# Side-chain changes in an antibody against an FeS cluster biogenesis protein

The target was an FeS cluster biogenesis domain-containing protein from Bacillaceae.

Target sequence: MVFEISQSAANFYKNEFDLQNNEAIRLFVRGAEGFFLGVEKGELEQEAHIFEMNGVKFFINENDLWHFEGKKLDFCSKSEAMILS

Starting antibody Fv, numbered sequentially along each chain: VH: QVQLVQSGAEVKKPGSSVKVSCKASGGSFRITPMSWVRQAPGQGLEYLGWIDPLMVVEKYNEKFKGRVTITADKSTSTAYMELSSLRSEDTAVYYCARGPDGSGYLDPLEYWGQGTMVTVSS VL: DVVMTQSPLSLPVTLGQPASISCRSSQSLLNSDGYYLLYWFQQRPGQSPRRLIYKASYRDSGVPDRFSGSGSGTDFTLKISRVEAEDVGVYYCMQSLHFPYTFGQGTKLEIK

Here is the predicted structure of the unmutated complex.
């Protein structure tokens, strides 16, 4: 599994969510037919794959993992856009 | 507390375009997708599409055959829906709606704007 | 598109009595996480829709506990244990698993 989260993406979400100690950020796929990034607060699950950047924990559940293979999540501060590429 | 305030009612002629605005306050506009839904007089609800301001991605109901355009302005926390080539059957109340902060599909349409009446008549 | 079929379309109810609204989808609404992506909305006369229930059975904050949602697969139910005068309006189910999101036809609840 190759998946990268940039420092800028992690910092962006750290500032946007009021995370508690047991909370992390879930990454997932929106919709049954599409590959649109979904993002929400959540608690770590037993089968989750964890990615940490700058003290921010992200997790992807097993069923979603294949959507993220070979990709990078990055925030462009100039355009204020989150890019999954 | 999330609030969605839409632009005022519009009267349009067939063949023209309308652009409805939806200004958000409370919560985080830029991390949360905005949806558009319409309701013709005496009819049910019809989903138009959504925009994700952070990912800069939008998706449209194909029923509208490219007549709908949804945009967002992060600097003003305002979403827009433009409907072109208007017909009399496009007469409806148009709503913006969003879920809680985040882009999760598990929790759509929690907050609604007040609606914008668009009347198309000759 | 997923077809959402509500029953009944008109529902006259005596104050204080229970009410039940059925919603059937043309496809399963179960997502990969094990949730049913089915939602219930209330639209009071002259108002915007208000979400009552998300993910089939979870009540939104501020929604009275006399409202409950249940169901699985393709068959879902909204129940009101004791109808009050403020419950008058049209109720819609909606699915968000398959794009475009689609609504049921609506059920008009009236006090008789």
């Amino acid at each position: 599994m190759v998946f990268e989260i940039s420092q800028s993406a992690a910092n962006f979400y750290k500032n946007e969510f009021d995370l508690q100690n047991n909370e992390a950020i879930r990454l997932f796929v929106r919709g049954a037919e599409g590959f649109f990034l979904g993002v929400e607060k959540g608690e770590l699950e037993q089968e989750a794959h964890i990615f940490e950047m700058n003290g921010v924990k992200f997790f992807i559940n097993e069923n979603d993992l294949w959507h993220f293979e070979g990709k990078k999540l990055d925030f462009c501060s100039k355009s204020e856009a989150m890019i999954l590429s | 507390q999330v609030q969605l305030v839409q632009s005022g009612a519009e009267v349009k002629k067939p063949g023209s375009s309308v652009k409805v605005s939806c200004k958000a306050s409370g919560g985080s506009f830029r991390i949360t997708p905005m949806s558009w839904v319409r309701q013709a007089p005496g009819q049910g609800l019809e989903y138009l599409g959504w925009i994700d301001p952070l990912m800069v991605v939008e998706k449209y109901n194909e029923k509208f055959k490219g007549r709908v355009t949804i945009t967002a302005d992060k600097s003003t926390s305002t979403a827009y829906m433009e409907l072109s080539s208007l017909r009399s059957e496009d007469t409806a109340v148009y709503y913006c709606a969003r879920g809680p902060d985040g882009s999760g599909y598990l929790d759509p349409l929690e907050y609604w704007g007040q609606g914008t009446m668009v009347t198309v008549s000759s | 598109d997923v077809v959402m079929t509500q029953s009944p379309l008109s529902l006259p109810v005596t104050l204080g009595q229970p009410a039940s609204i059925s919603c059937r989808s043309s496809q399963s609404l179960l997502n990969s996480d094990g949730y049913y992506l089915l939602y219930w909305f209330q639209q009071r006369p002259g108002q915007s829709p208000r979400r009552l229930i998300y993910k089939a059975s979870y009540r939104d904050s501020g929604v009275p506990d006399r409202f409950s949602g249940s169901g699985s697969g393709t068959d879902f139910t909204l129940k009101i244990s004791r109808v009050e005068a403020e419950d008058v309006g049209v109720y819609y189910c909606m699915q968000s698993l398959h794009f475009p999101y689609t609504f049921g036809q609506g059920t008009k609840l009236e006090i008789k």

All structures and binding outcomes were computed, and none was measured.

## Heavy S28G + M55I + S103Y

Heavy Ser28 hydrogen-bonded to target Glu16, heavy Met55 lay against target Leu37 and Met82, and heavy Ser103 paired backbones with target Val39. This design was predicted to be neutral for binding, so the starting antibody remained the parent sequence.

Heavy Gly28 made no lasting contact, while heavy Ile55 met target Phe36 and Leu37, and heavy Tyr103 met target Lys41. New packing may have offset the lost hydrogen bonds.

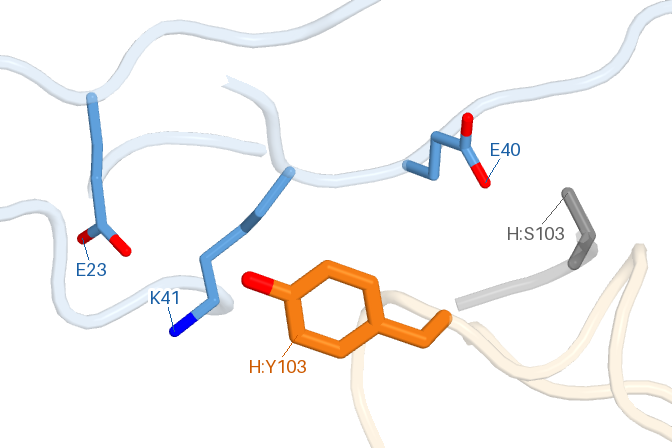
Heavy S103Y beside target Glu23, Glu40 and Lys41, with the old side chain gray, the new one orange and target residues blue. Dashes in these pictures mark polar contacts in a single prediction; a bond that most other predictions lack is treated as absent in the text.

## Heavy R30L + G104N + light S32K

Heavy Arg30 touched target Phe12 and formed salt bridges with target Glu16 and Glu80. Heavy Gly104 and light Ser32 hydrogen-bonded through their backbones to target Val39 and Asn63, respectively. The variant was expected to bind more tightly and became the parent sequence.

Heavy Leu30 kept the phenylalanine contact, and light Lys32 gained a salt bridge to target Asp64 and a hydrogen bond to the backbone of target Val29. These perhaps outweighed the lysine's proximity to target Arg26 and the lost heavy-chain bonds, although no change was tested alone.

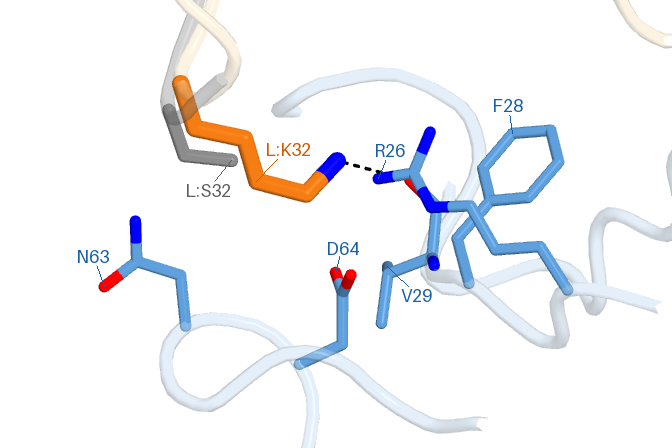
Light S32K beside target Arg26, Val29 and Asp64.

## Heavy I31W + V56W + N104R

Heavy Ile31, in CDR-H1, nestled against target Phe12, Glu16 and Phe17, while heavy Val56 and Asn104 grazed target Ala81 and Glu40, respectively. In this variant, the predicted interaction was greatly weakened.

No reliable binding arrangement emerged. Tryptophan may have been too large for the isoleucine's site.

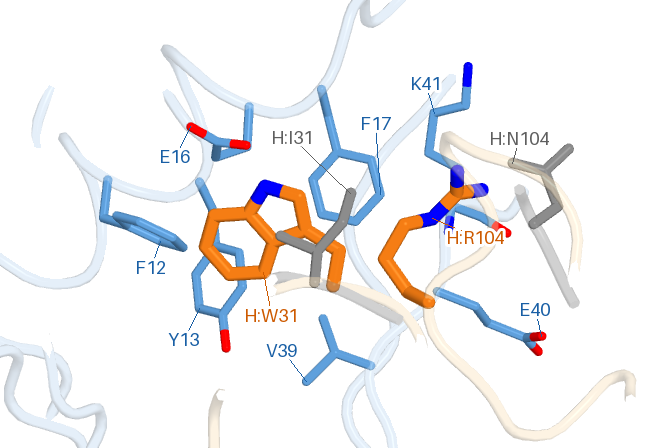
Heavy N104R + I31W, overlaid on the earlier pose, near target Phe12, Phe17 and Glu40.

## Heavy S28Y + W50D + N104D

Heavy Ser28 bonded to target Glu16, heavy Trp50 rested on target Arg30 and Phe36, and heavy Asn104 brushed target Glu40. The main point about these changes was that they sharply weakened modelled binding.

The antibody shifted. Heavy Tyr28 met target Glu16 and Phe17, but both aspartates made only glancing contact. Losing the broad tryptophan ring was a plausible cause.

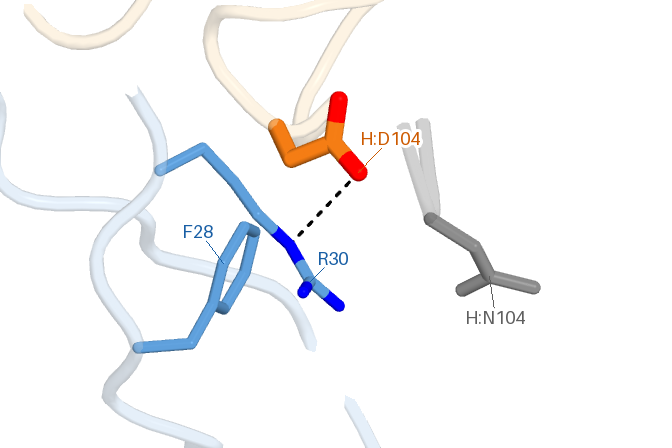
Heavy N104D beside target Phe28 and Arg30.

## Heavy G102L + N104W + light F99K

The original contacts were faint: heavy Gly102 with target Phe17 and Lys41, heavy Asn104 with target Glu40, and light Phe99 with target Glu33. This design counted as a large loss for predicted binding.

Heavy Leu102 and Trp104 packed against target Phe17 and Glu40, respectively, while heavy Trp50 left target Arg30. The contacts did not explain so large a decline.

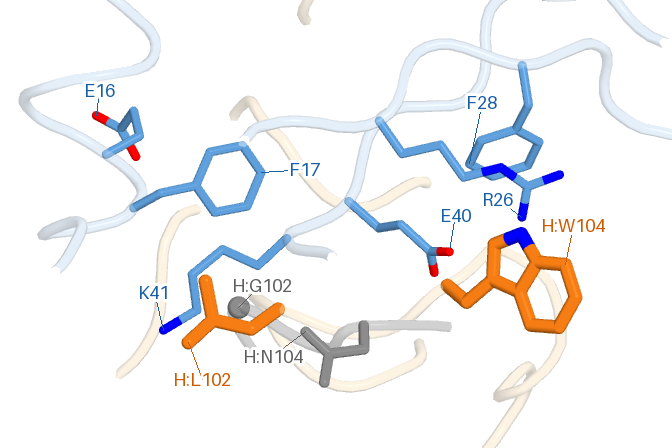
Heavy N104W + G102L beside target Phe17, Phe28 and Glu40.

## Heavy Y105N + light F99K

Heavy Tyr105 had no persistent partner in the parent sequence, and light Phe99 skimmed target Glu33. The variant was expected to bind less tightly.

Light Lys99 packed against target Glu33, but heavy Asn105 scarcely reached the target. Heavy Trp50 lost target Arg30, and light Lys32 lost target Val29. The aromatic rings may have supported neighboring loops.

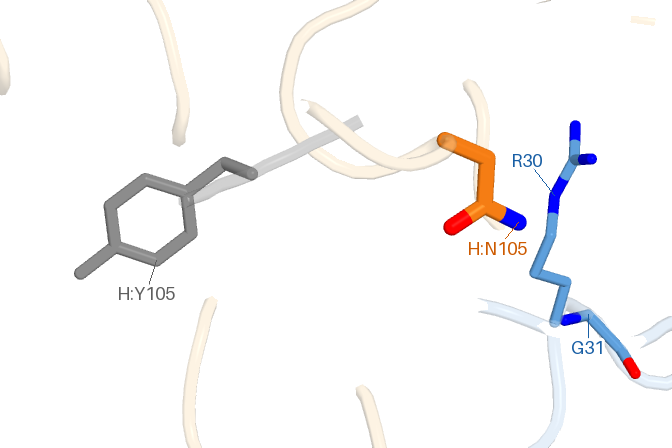
Heavy Y105N beside target Arg30 and Gly31.

## Heavy M55Y + V57Y + G102F

Heavy Met55 contacted target Leu37 and Met82, heavy Val57 contacted target Phe36, and heavy Gly102 grazed target Phe17 and Lys41. With these changes, the computed interaction was weakened.

Heavy Tyr55 hydrogen-bonded to target Tyr13, but heavy Leu54 lost its packing there. The added rings possibly disturbed an existing fit.

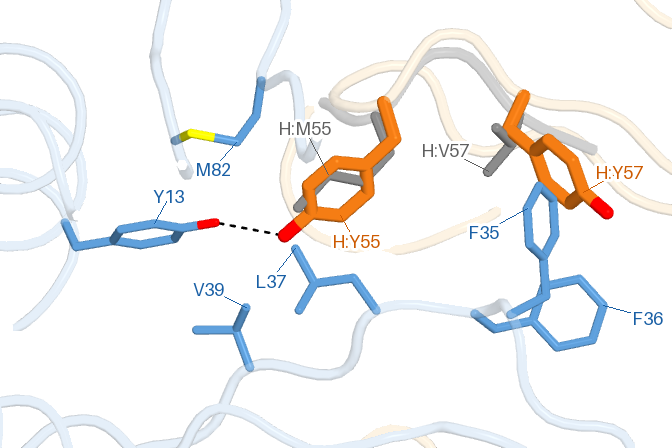
Heavy M55Y + V57Y beside target Tyr13, Phe36, Leu37 and Met82.

## Heavy L30I + light D33I

Heavy Leu30 lay on target Phe12, and light Asp33 formed a salt bridge with target Arg26. The essential result was a steep fall in predicted binding.

The antibody could not be placed reliably. Isoleucine could not supply the salt bridge, a likely cost, although altered branching in the heavy chain may also have mattered.

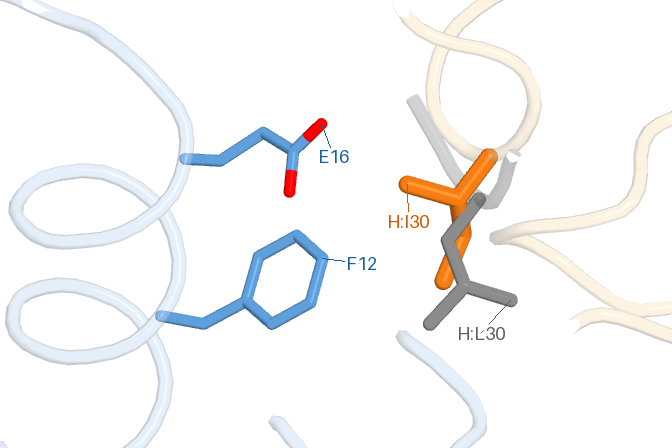
Heavy L30I beside target Phe12 and Glu16.

## Heavy L54F + G102M

Heavy Leu54, in CDR-H2, sat among target Phe12, Tyr13, Phe75 and Met82, pairing backbones with the last. Heavy Gly102 brushed target Phe17 and Lys41. This design was a major setback for predicted binding.

No dependable complex emerged. Phenylalanine may have overfilled the leucine's hydrophobic pocket.

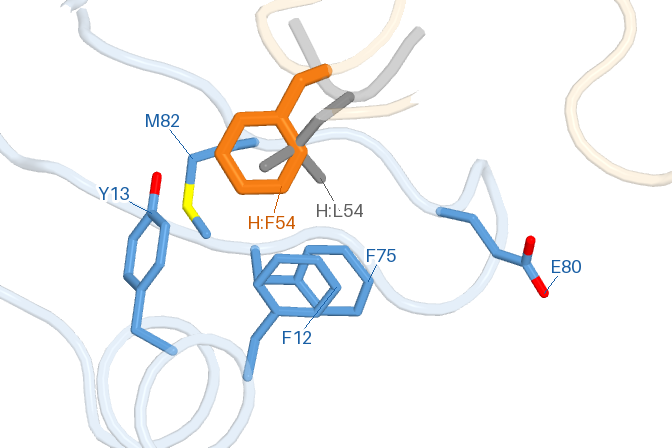
Heavy L54F beside target Phe12, Tyr13, Phe75 and Met82.

## Heavy V56E + Y105F

Heavy Val56 just reached target Ala81, and heavy Tyr105 lacked a stable contact. The variant was expected to bind more tightly, and both changes entered the parent sequence.

Heavy Glu56 packed against target Ala81 and heavy Phe105 against target Phe28, while heavy Asn104 engaged target Leu37 and Gly38. Removing the tyrosine hydroxyl may have helped CDR-H3 settle along this strand, though the two changes were not separated.

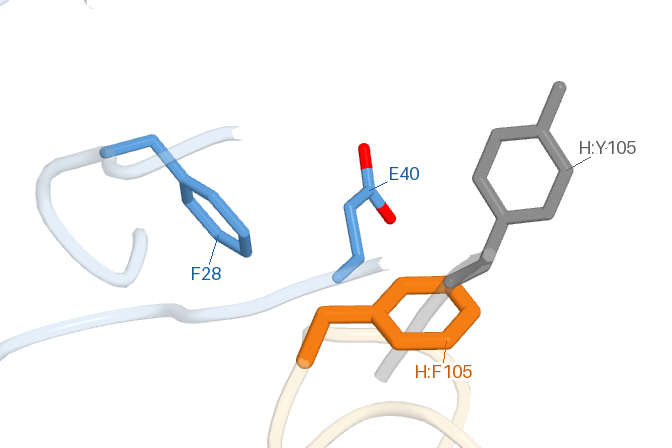
Heavy Y105F beside target Phe28 and Glu40.

## Heavy L54I + G102I + S103D

Heavy Leu54 filled its pocket, heavy Gly102 skirted target Phe17, and heavy Ser103 contacted target Val39 and Glu40. In this variant, the modelled interaction was much weakened.

Heavy Asp103 gained a salt bridge to target Lys41, but heavy Ile54 lost packing against target Tyr13 and Met82, and heavy Asn104 lost strand hydrogen bonds. The charge pair apparently could not compensate.

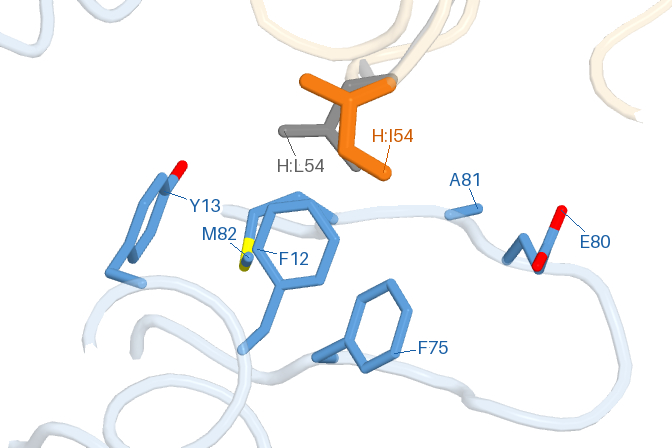
Heavy L54I beside target Phe12, Tyr13, Phe75 and Met82.

## Heavy L30R + S103H + light F99Y

Heavy Leu30 touched target Phe12, heavy Ser103 engaged target Val39 and Glu40, and light Phe99 grazed target Ala32 and Glu33. The key finding was weaker predicted binding.

Heavy Arg30 recovered its salt bridge with target Glu16, and heavy His103 bonded to target Tyr13 and Val39. However, heavy Asn104 lost its hold on target Leu37 through Val39, which perhaps cost more.

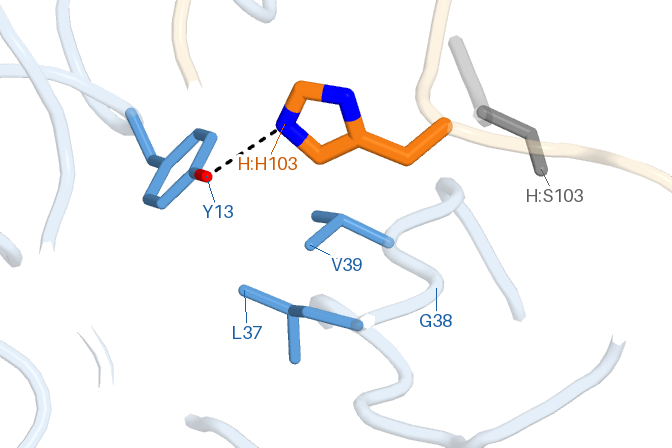
Heavy S103H beside target Tyr13, Gly38 and Val39.

## Heavy L54I + M55W + N104W

Heavy Leu54 occupied its pocket, heavy Met55 touched target Leu37 and Met82, and heavy Asn104 followed target Leu37 through Val39. This design lost heavily in predicted binding.

Heavy Trp55 reached further, to target Leu73, Ile83 and Leu84. Yet heavy Ile54 lost target Tyr13, and heavy Trp104 abandoned the strand for target Arg30. Extra hydrophobic contact seemed a poor substitute for precise fit.

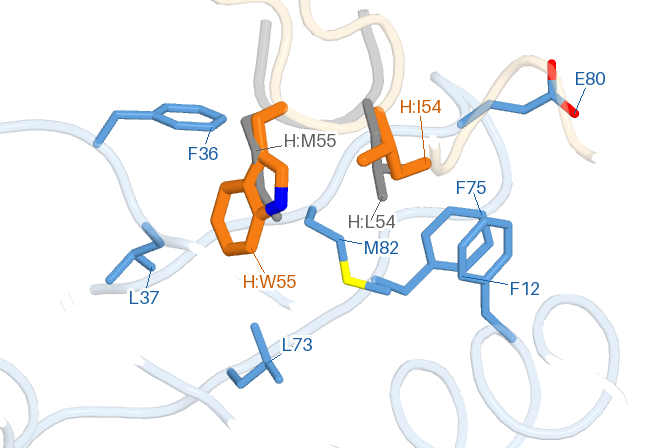
Heavy L54I + M55W beside target Phe12, Leu37, Leu73 and Met82.

## Heavy L54V + L106V + light D33I

Heavy Leu54 held the pocket, heavy Leu106 had no regular partner, and light Asp33 paired with target Arg26. The variant was expected to bind far less tightly.

Its placement was uncertain. An underfilled pocket and a missing salt bridge were both plausible causes.

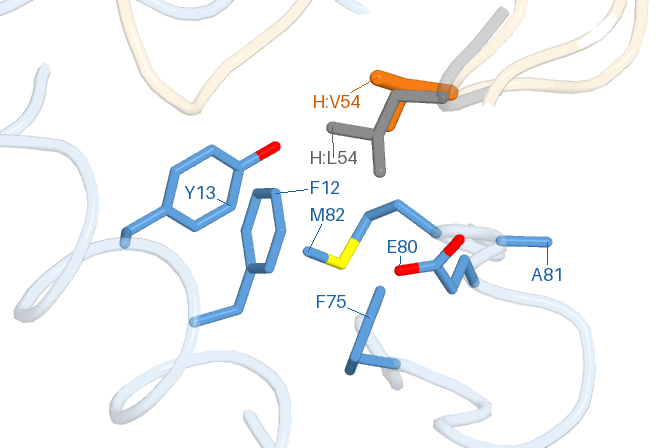
Heavy L54V, overlaid on the earlier pose, near target Phe12, Tyr13, Phe75 and Met82.

## Heavy L54R + F105I + L106I

Heavy Leu54 lay in the pocket and heavy Phe105 against target Phe28, while heavy Leu106 made no consistent contact. Here the predicted interaction was severely weakened.

No trustworthy arrangement was found. Burying arginine's charge among hydrophobic residues would probably have been costly, as might losing the phenylalanine ring.

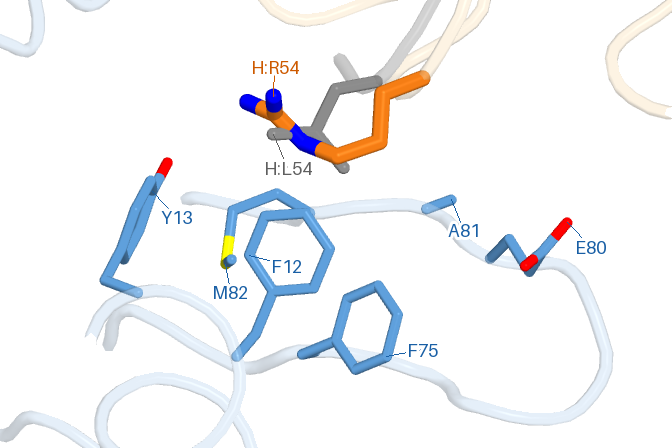
Heavy L54R, overlaid on the earlier pose, near target Phe12, Tyr13, Phe75 and Met82.

## Heavy P33I + G102K + N104V

Heavy Pro33 grazed target Arg30, heavy Gly102 skimmed target Phe17 and Val39 through Lys41, and heavy Asn104 bonded to target Leu37 and Val39. The central result was stronger predicted binding, making this the parent sequence.

Heavy Lys102 packed against target Glu16 and Phe17 and bonded to the glutamate's backbone. Heavy Val104 kept the backbone pairing with target Val39, heavy Phe105 gained target Phe36 and Leu37, and heavy Ile33 made no lasting contact. Lysine's reach and valine's preference for extended strands may both have helped.

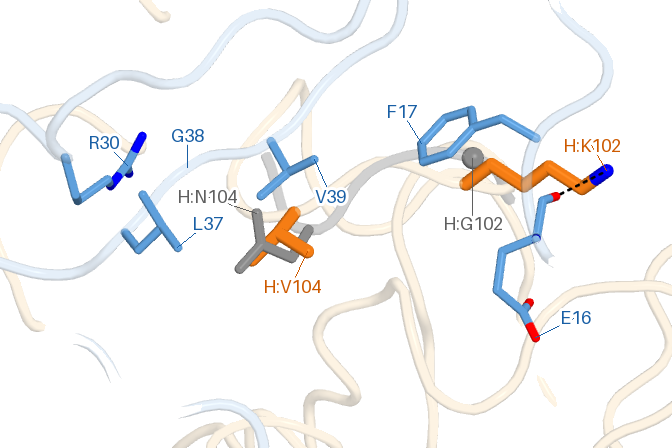
Heavy N104V + G102K beside target Glu16, Phe17 and Val39.

## Light D33G + L37F + Y101D

Light Asp33 paired with target Arg26, despite lying near the like-charged target Asp64. Light Leu37 and Tyr101 brushed target Arg30. This design was a loss for predicted binding.

Light Phe37 packed against target Arg30, but the salt bridge vanished and light Lys32 lost its bond to target Val29. Glycine may also have loosened CDR-L1.

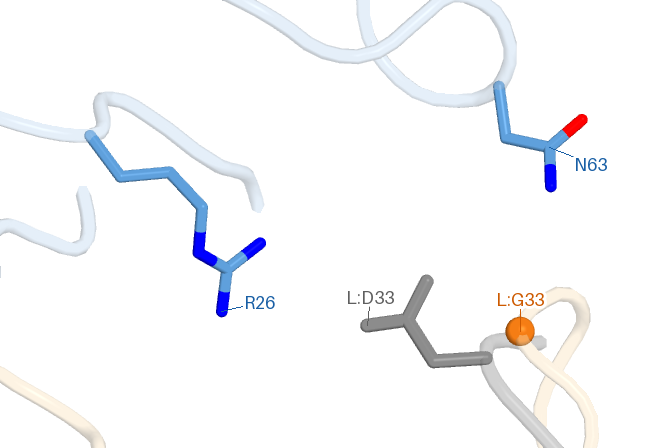
Light D33G beside target Arg26 and Asn63.

## What the predictions favored

The best design combined heavy R30L + P33I + V56E + G102K + G104V + Y105F with light S32K. It had a confidently modelled interface and was predicted to bind far better than the starting antibody.

Final sequence: VH: QVQLVQSGAEVKKPGSSVKVSCKASGGSFLITIMSWVRQAPGQGLEYLGWIDPLMEVEKYNEKFKGRVTITADKSTSTAYMELSSLRSEDTAVYYCARGPDKSVFLDPLEYWGQGTMVTVSS VL: DVVMTQSPLSLPVTLGQPASISCRSSQSLLNKDGYYLLYWFQQRPGQSPRRLIYKASYRDSGVPDRFSGSGSGTDFTLKISRVEAEDVGVYYCMQSLHFPYTFGQGTKLEIK

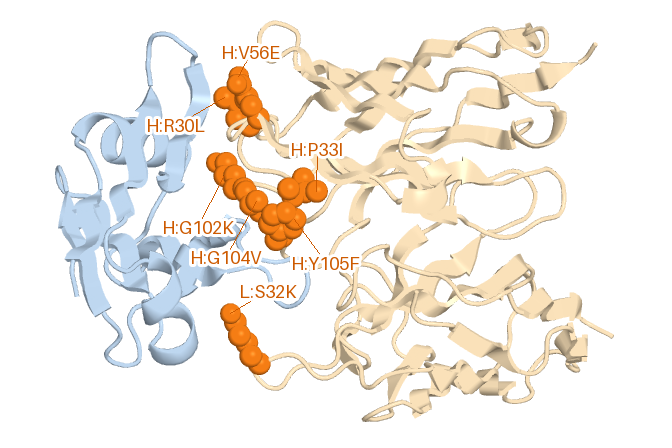
The final complex, with the target pale blue, the antibody pale orange and changed side chains as orange spheres.

The predictions favored closely fitted hydrophobic side chains. Heavy Leu54 filled the pocket formed by target Phe12, Tyr13, Phe75 and Met82, flanked by heavy Leu30, Ile31 and Met55. The rings of heavy Trp50 and Phe105 covered target Phe36. Compact heavy Val104 paired backbones with target Val39, while the long heavy Lys102 reached target Glu16 and Phe17. Light Lys32 and Asp33 supplied complementary charges for target Asp64 and Arg26.

Because changes came in groups, individual roles remained inferences. Even so, predicted binding fell in every design that replaced heavy Leu54, heavy Trp50 or light Asp33, placed tryptophan or a charge at heavy position 104, or put a large nonpolar side chain at heavy position 102.